Scientist: The target is a DEAD/DEAH box helicase from Clostridium: MNKYSSYSLKLINKISEAKEISYYELKKIFSKYEDEKDDKMNKKFDLDIELEKLEQKGLVAQEDGMIIFEGA

The starting antibody Fv, numbered sequentially along each of its heavy (HC) and light (LC) chains, is: VH: QVQLQQSGPRLVRPSQTLSLTCAISGDGSNIKSGYWSWIRQSPSRGLEWLGRTFYHKGQYNYYAVSVKSRITVNPDTSRNQFTLQLNSVTPEDTALYYCARELSNKKVPGVFEYWGQGTLVTVSS VL: QSALTQPASVSGSPGQSITISCTGTSSDIGGYDTVSWYQQHPDKAPKVLLYDVNKRPSGVSSRFSGSKSGNTASLTISGLQAEDQADYHCSSYASSSNVVFGGGTKLTVL

Colleague: The structures are modeled, so every binding effect is a prediction rather than a measurement.

Scientist: LC Ser97, in CDR-L3, only grazes target Met66. Would you rate LC S97G as positive, negative, or null for affinity?

Colleague: Strongly negative, by prediction, so the starting design stays the parent. The variant has no reliable modeled pose. Glycine might loosen the loop, but that faint contact doesn't explain so large a loss.

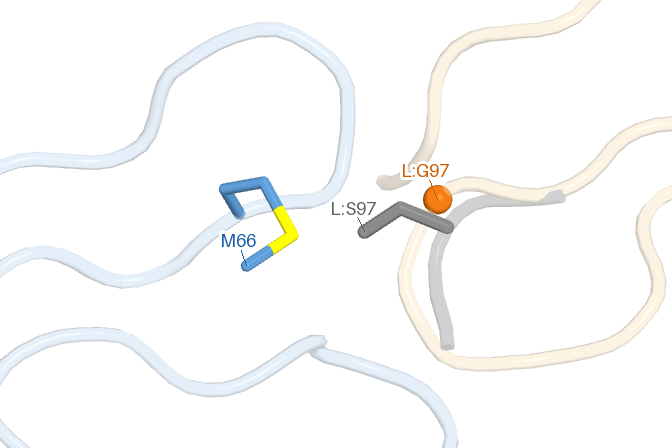
LC S97G laid onto the parent's pose near target Met66, with the old side chain gray, the new residue orange and the target blue. In every panel, a dashed line is a polar contact in that particular model; some don't hold up in repeat predictions, and the text doesn't count them.

Scientist: HC Pro109, in CDR-H3, rests against target Asp64. Could HC P109F boost affinity?

Colleague: Yes, it is predicted to, and this variant becomes the parent. The phenylalanine lies against target Tyr24, Gly65 and Met66, and a backbone-mediated hydrogen bond links it to Tyr24. HC Lys107 gains a similar bond. The larger ring probably covers surface that proline cannot reach.

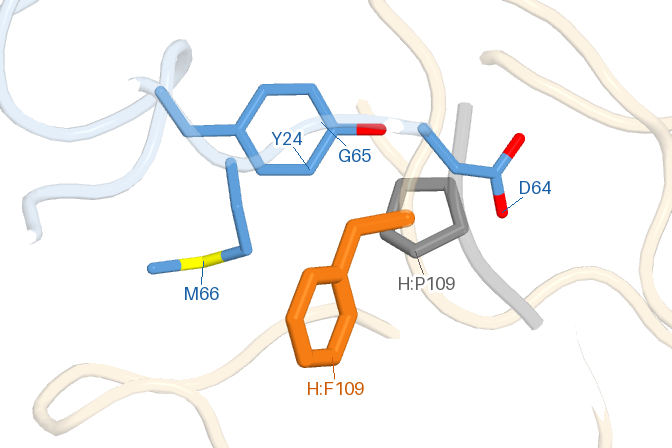
HC P109F with target Tyr24, Asp64, Gly65 and Met66.

Scientist: HC Tyr35, in CDR-H1, hydrogen-bonds to target Glu63 and touches Asp64, with which HC Asn105, in CDR-H3, shares a backbone hydrogen bond. Would a variant with HC Y35A and HC N105D bind any differently from the parent?

Colleague: Yes, more strongly in the prediction, so both carry forward. The alanine still touches target Asp64, and the aspartate's backbone bonds to that of target Gly65. Target Asp64 loses its salt bridge with HC Arg52, but also its closeness to the like-charged HC Glu102. Easing that repulsion may help, though neither replacement can be credited alone.

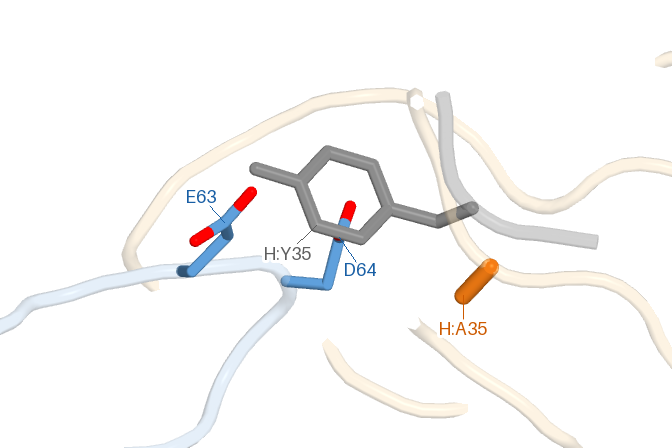
HC Y35A with target Glu63 and Asp64.

Scientist: HC Ser104, in CDR-H3, just brushes target Asp64. Is binding preserved, improved, or reduced following HC S104M?

Colleague: Predicted binding is preserved, and the parent stays. Methionine finds no lasting contact with the target, so its extra length apparently goes unused.

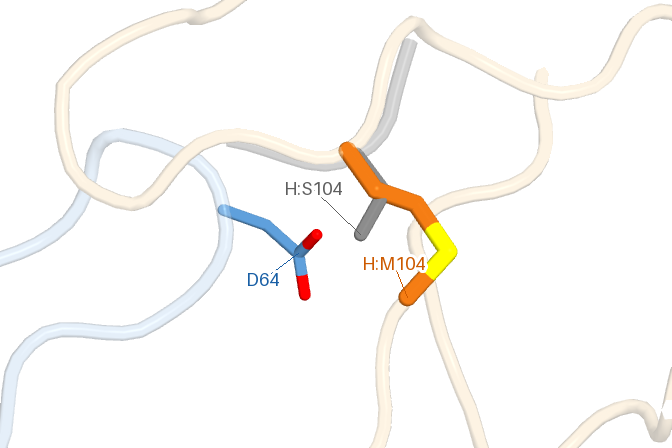
HC S104M with target Asp64.

Scientist: HC His56, in CDR-H2, hydrogen-bonds to target Glu63 and Glu70, while HC Lys106, in CDR-H3, forms salt bridges with target Glu52 and Glu55. How do you rate HC H56N with HC K106N?

Colleague: Very negative for computed affinity, so neither is kept. The antibody adopts a different pose, with HC Asn56 bonding to target Tyr23 and HC Asn106 skimming target Lys28 and Ser31. Removing two anchors to acidic residues probably undoes the original arrangement, but their effects cannot be separated here.

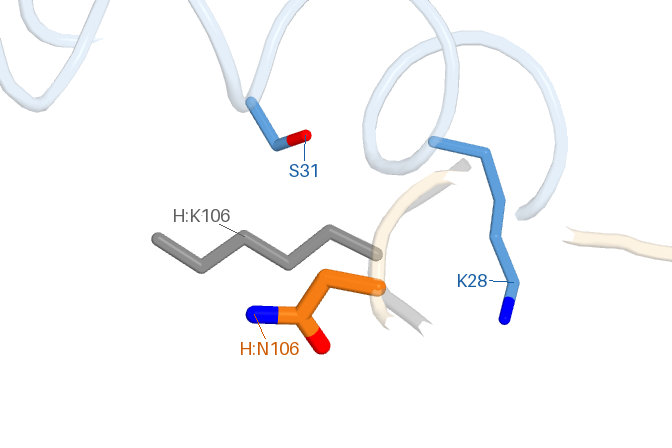
HC K106N near target Lys28 and Ser31, with the parent laid onto the new pose.

Scientist: LC Tyr93, in CDR-L3, hydrogen-bonds to target Ser22 and Glu25 and leans on Tyr24. Could LC Y93A boost binding, together with HC S104D beside target Asp64?

Colleague: No, binding is expected to fall sharply, and the parent stays. Alanine still touches target Tyr24 but makes neither hydrogen bond, while the aspartate puts a negative charge near target Asp64. HC Lys106 also loses its bridge to target Glu52. Lost bonds, added repulsion or both could be responsible.

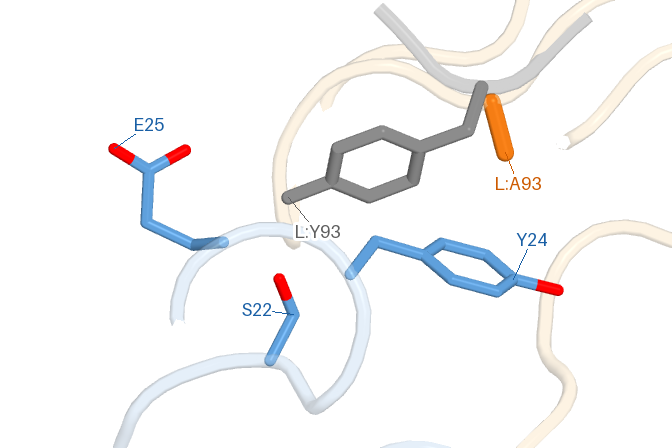
LC Y93A with target Ser22, Tyr24 and Glu25.

Scientist: HC Lys57, in CDR-H2, forms a salt bridge with target Glu70, and HC Phe109 sits against target Tyr24 and Met66. Would HC K57N with HC F109Y change binding?

Colleague: No, it is modeled as essentially the same, so the parent stands. Tyrosine keeps phenylalanine's contacts, while asparagine hardly reaches target Glu70. Either ring seems to serve and the salt bridge looks dispensable, unless the two effects cancel.

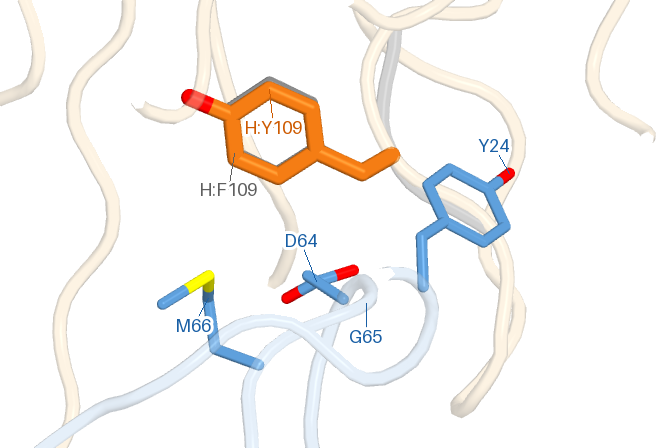
HC F109Y with target Tyr24, Asp64, Gly65 and Met66.

Scientist: LC Thr34, in CDR-L1, touches target Tyr24, as does LC Tyr93. Is binding preserved, improved, or reduced after LC T34L with LC Y93I?

Colleague: Greatly reduced, the prediction says, and both are dropped. Leucine maintains contact with target Tyr24, but isoleucine has no stable hold on the target, and HC Phe109 loses Tyr24 too. I suspect the missing tyrosine, although the bulkier leucine could also disturb this cluster.

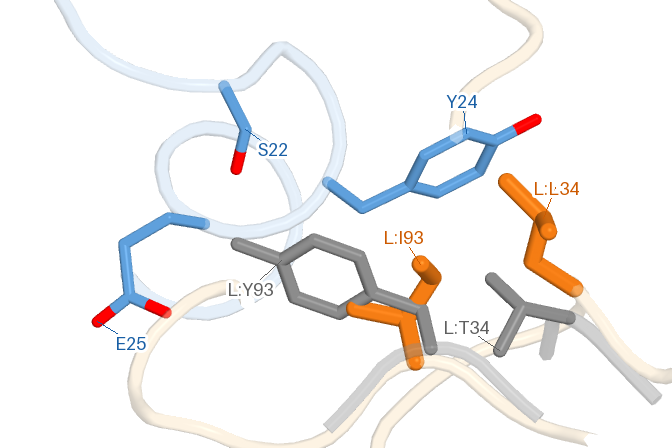
LC Y93I and LC T34L with target Ser22, Tyr24 and Glu25.

Scientist: LC Ser96, in CDR-L3, lightly touches target Glu25. Is LC S96N positive, negative, or null?

Colleague: Null for predicted affinity, leaving the parent in place. Asparagine makes the same glancing contact, probably too peripheral for a swap between small polar residues to matter.

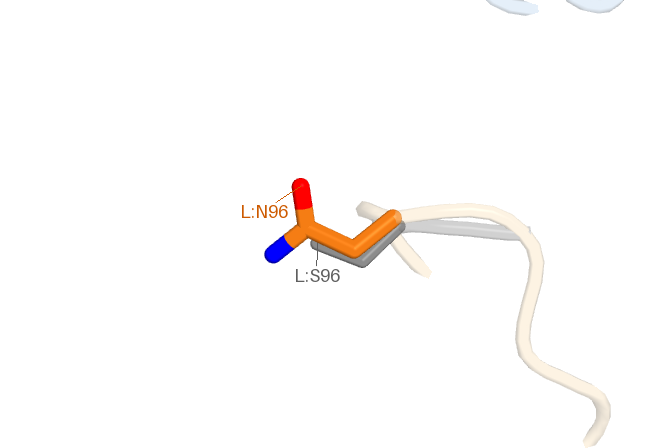
LC S96N, with no target residue close enough to be drawn.

Scientist: Besides bridging to target Glu52 and Glu55, HC Lys106 touches target Gln62 and bonds to Gly65 backbone to backbone. Could HC K106R raise affinity?

Colleague: No, computed binding stays level, so lysine remains. Arginine reproduces all those contacts, suggesting that either long, positive side chain suits this acidic patch.

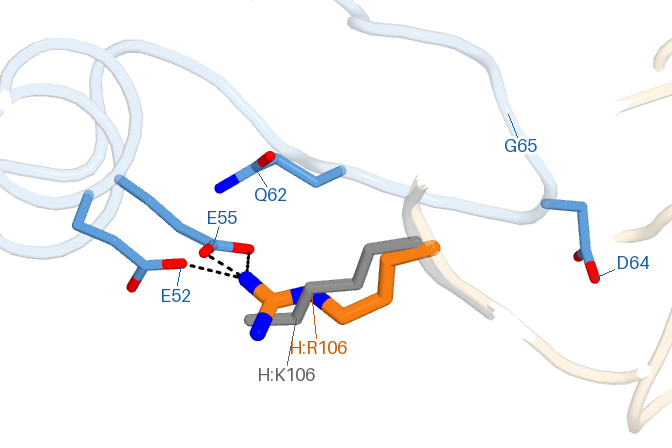
HC K106R with target Glu52, Glu55, Gln62, Asp64 and Gly65.

Scientist: HC His56 lies against target Ala61 and Ile68 while bonding to Glu63 and Glu70. Would HC H56F bind any differently from the parent?

Colleague: Yes, far more weakly in the model, so histidine stays. Phenylalanine presses against target Ala61, Glu63 and Ile68, but its ring cannot donate those hydrogen bonds. The bridge from HC Lys106 to target Glu52 also disappears. Ring packing alone seems insufficient between two carboxylates.

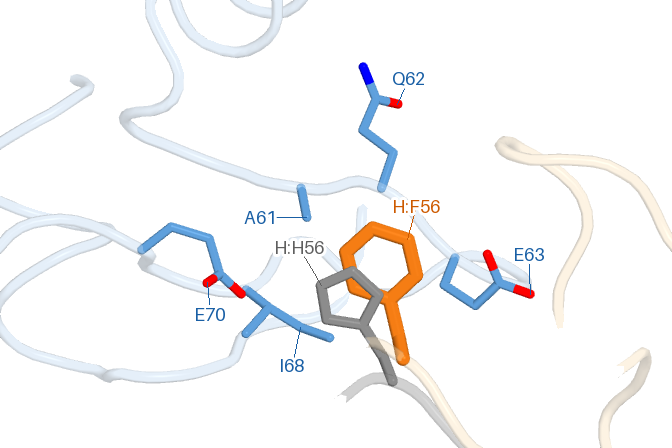
HC H56F with target Ala61, Gln62, Glu63, Ile68 and Glu70.

Scientist: HC Lys57 pairs with target Glu70, and LC Tyr93 bonds to target Ser22 and Glu25. Does binding hold, improve, or drop with HC K57N plus LC Y93L?

Colleague: It is predicted to drop steeply, so neither is adopted. The salt bridge goes, leucine touches only target Tyr24, and HC Phe109 again loses that residue. Since HC K57N is tolerated in another pairing, the leucine is the likelier cause, lacking tyrosine's reach and hydroxyl.

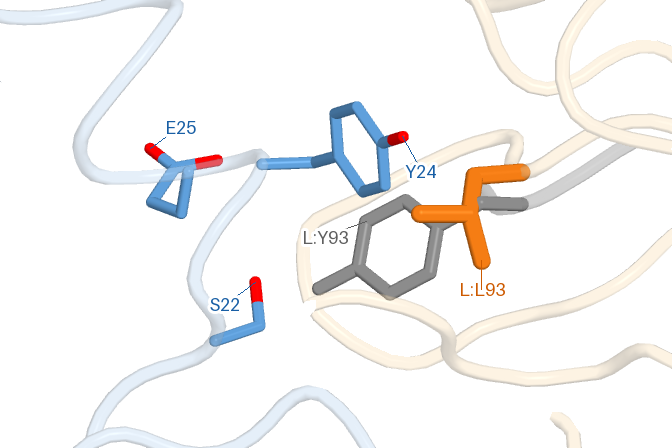
LC Y93L with target Ser22, Tyr24 and Glu25.

Scientist: LC Tyr32, in CDR-L1, lies across target Tyr24, Glu25 and Lys28, hydrogen-bonding to Glu25. How would you rate LC Y32D?

Colleague: Strongly negative for modeled affinity, and the parent stays. Aspartate gains a salt bridge with target Lys28 but gives up Tyr24 and Glu25. HC Lys107 and HC Phe109 also lose their hydrogen bonds to target Tyr24. One charge pair apparently cannot replace the ring's broad contact.

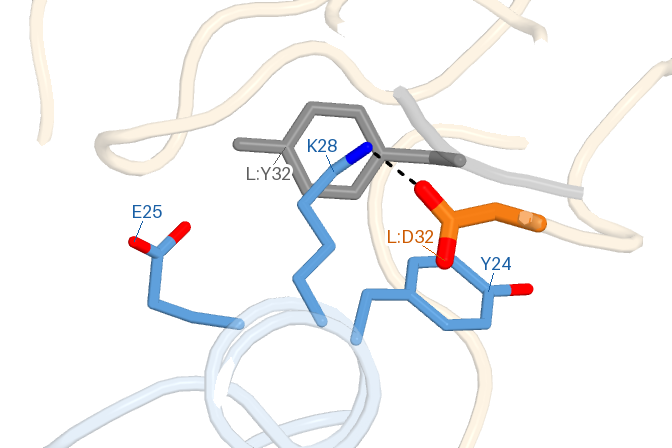
LC Y32D with target Tyr24, Glu25 and Lys28.

Scientist: Starting from that same tyrosine, with its bond to target Glu25, could LC Y32F boost binding?

Colleague: No, binding is expected to stay level, and tyrosine is retained. Phenylalanine loses the hydrogen bond but still covers target Tyr24, Glu25 and Lys28, and LC Ser96 picks up a backbone bond to target Glu25. Set beside the aspartate result, this suggests that the ring matters more than the hydroxyl.

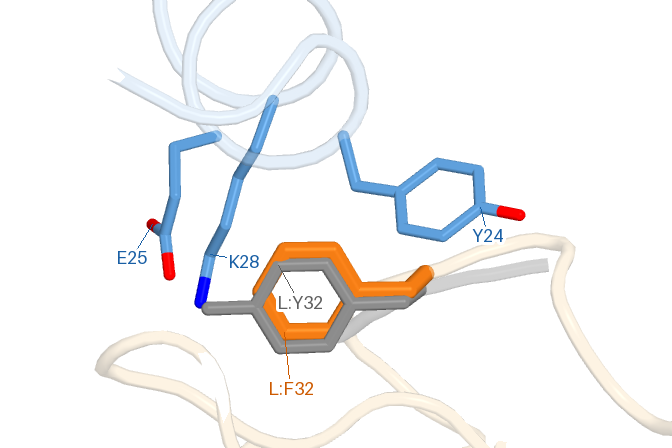
LC Y32F with target Tyr24, Glu25 and Lys28.

Scientist: HC Lys32, in CDR-H1, has no persistent target contact, while HC Tyr60, in CDR-H2, rests on target Glu20 and Ile68. Is binding preserved, improved, or reduced following HC K32S with HC Y60R?

Colleague: Preserved, by prediction, so the parent is unchanged. Serine makes no lasting contact either. Arginine still touches target Ile68 and forms a salt bridge with Glu20, perhaps an even trade for the aromatic packing.

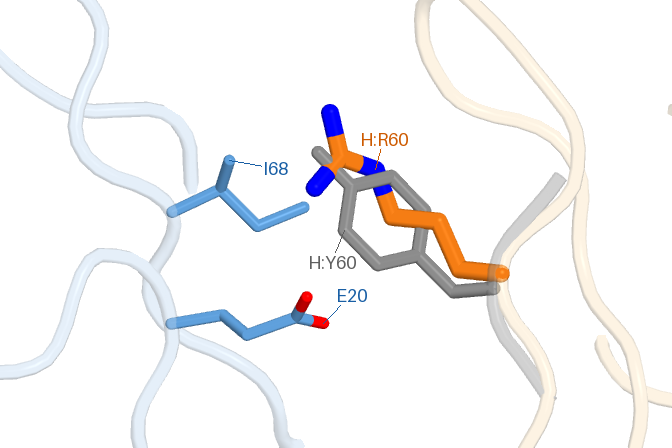
HC Y60R with target Glu20 and Ile68.

Scientist: HC Lys107, in CDR-H3, lies along target Tyr23, forms a salt bridge with Asp48 and shares a backbone hydrogen bond with Tyr24. Is HC K107G positive, negative, or null?

Colleague: Heavily negative for predicted binding, so lysine stays. The pose changes, with glycine's backbone bonding to that of target Lys28. Losing both the charge and the long aliphatic stem probably unmoors the loop, and glycine's flexibility may add to that.

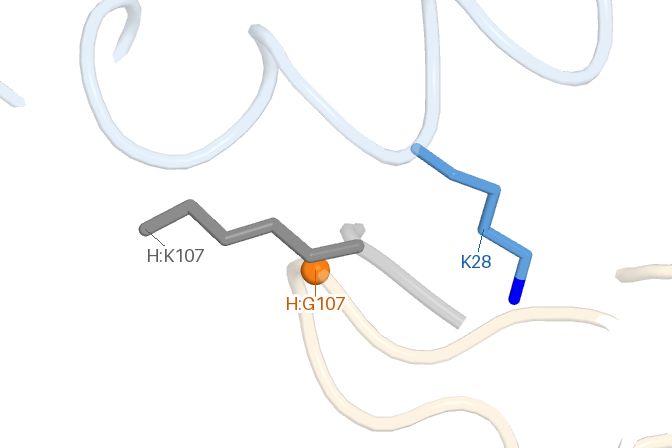
HC K107G near target Lys28, with the parent laid onto the new pose.

Scientist: HC Tyr55, in CDR-H2, scarcely meets target Glu63, and LC Ser96 grazes target Glu25. Could HC Y55F with LC S96N strengthen binding?

Colleague: No, computed binding is about the same, and neither is kept. Phenylalanine has no consistent target contact, and asparagine only brushes target Glu25. Both positions seem marginal to the interface.

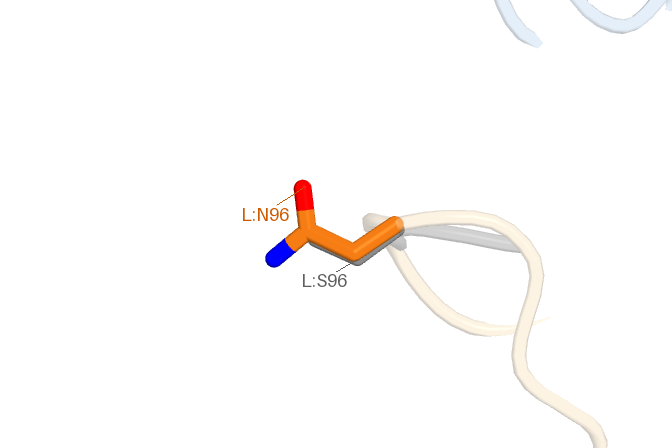
LC S96N, with no target residue near enough to show.

Scientist: Which design is best overall?

Colleague: The one carrying HC Y35A, HC N105D and HC P109F. It is predicted to bind far better than the start, with moderate confidence in the modeled interface. Its sequence is: VH: QVQLQQSGPRLVRPSQTLSLTCAISGDGSNIKSGAWSWIRQSPSRGLEWLGRTFYHKGQYNYYAVSVKSRITVNPDTSRNQFTLQLNSVTPEDTALYYCARELSDKKVFGVFEYWGQGTLVTVSS VL: QSALTQPASVSGSPGQSITISCTGTSSDIGGYDTVSWYQQHPDKAPKVLLYDVNKRPSGVSSRFSGSKSGNTASLTISGLQAEDQADYHCSSYASSSNVVFGGGTKLTVL

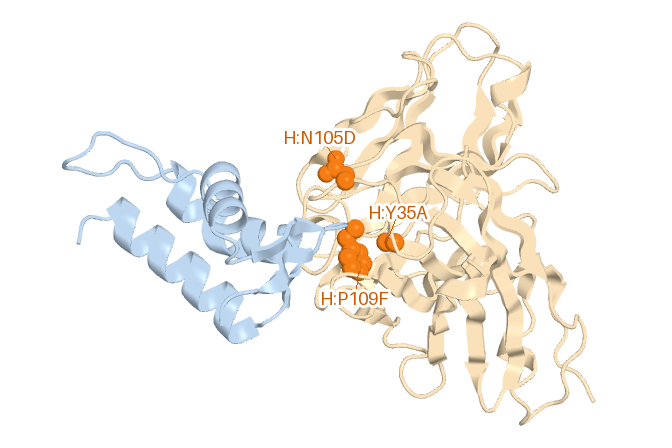
The final complex, with the target pale blue, the binder pale orange and side chains that differ from the start as orange spheres.

Scientist: What does this target want from a binder?

Colleague: The predictions favor positive charges and hydrogen-bond donors placed against its acidic residues. That means lysine or arginine at HC 106 for target Glu52 and Glu55, lysine at HC 107 for target Asp48, and histidine at HC 56 for target Glu63 and Glu70. Alanine at HC 35 and aspartate at HC 105 are favored as a pair beside the target's Asp64 loop.

They also favor aromatic rings around target Tyr24: phenylalanine or tyrosine at HC 109 and LC 32, and tyrosine at LC 93. Every variant lacking LC Tyr93 fares much worse, though each carries a second replacement.

The predictions argue against trading those rings for small or aliphatic residues, removing the hydrogen bonds at HC 56, or putting glycine at HC 107 or LC 97. They give no reason to sacrifice aromatic packing for an extra salt bridge.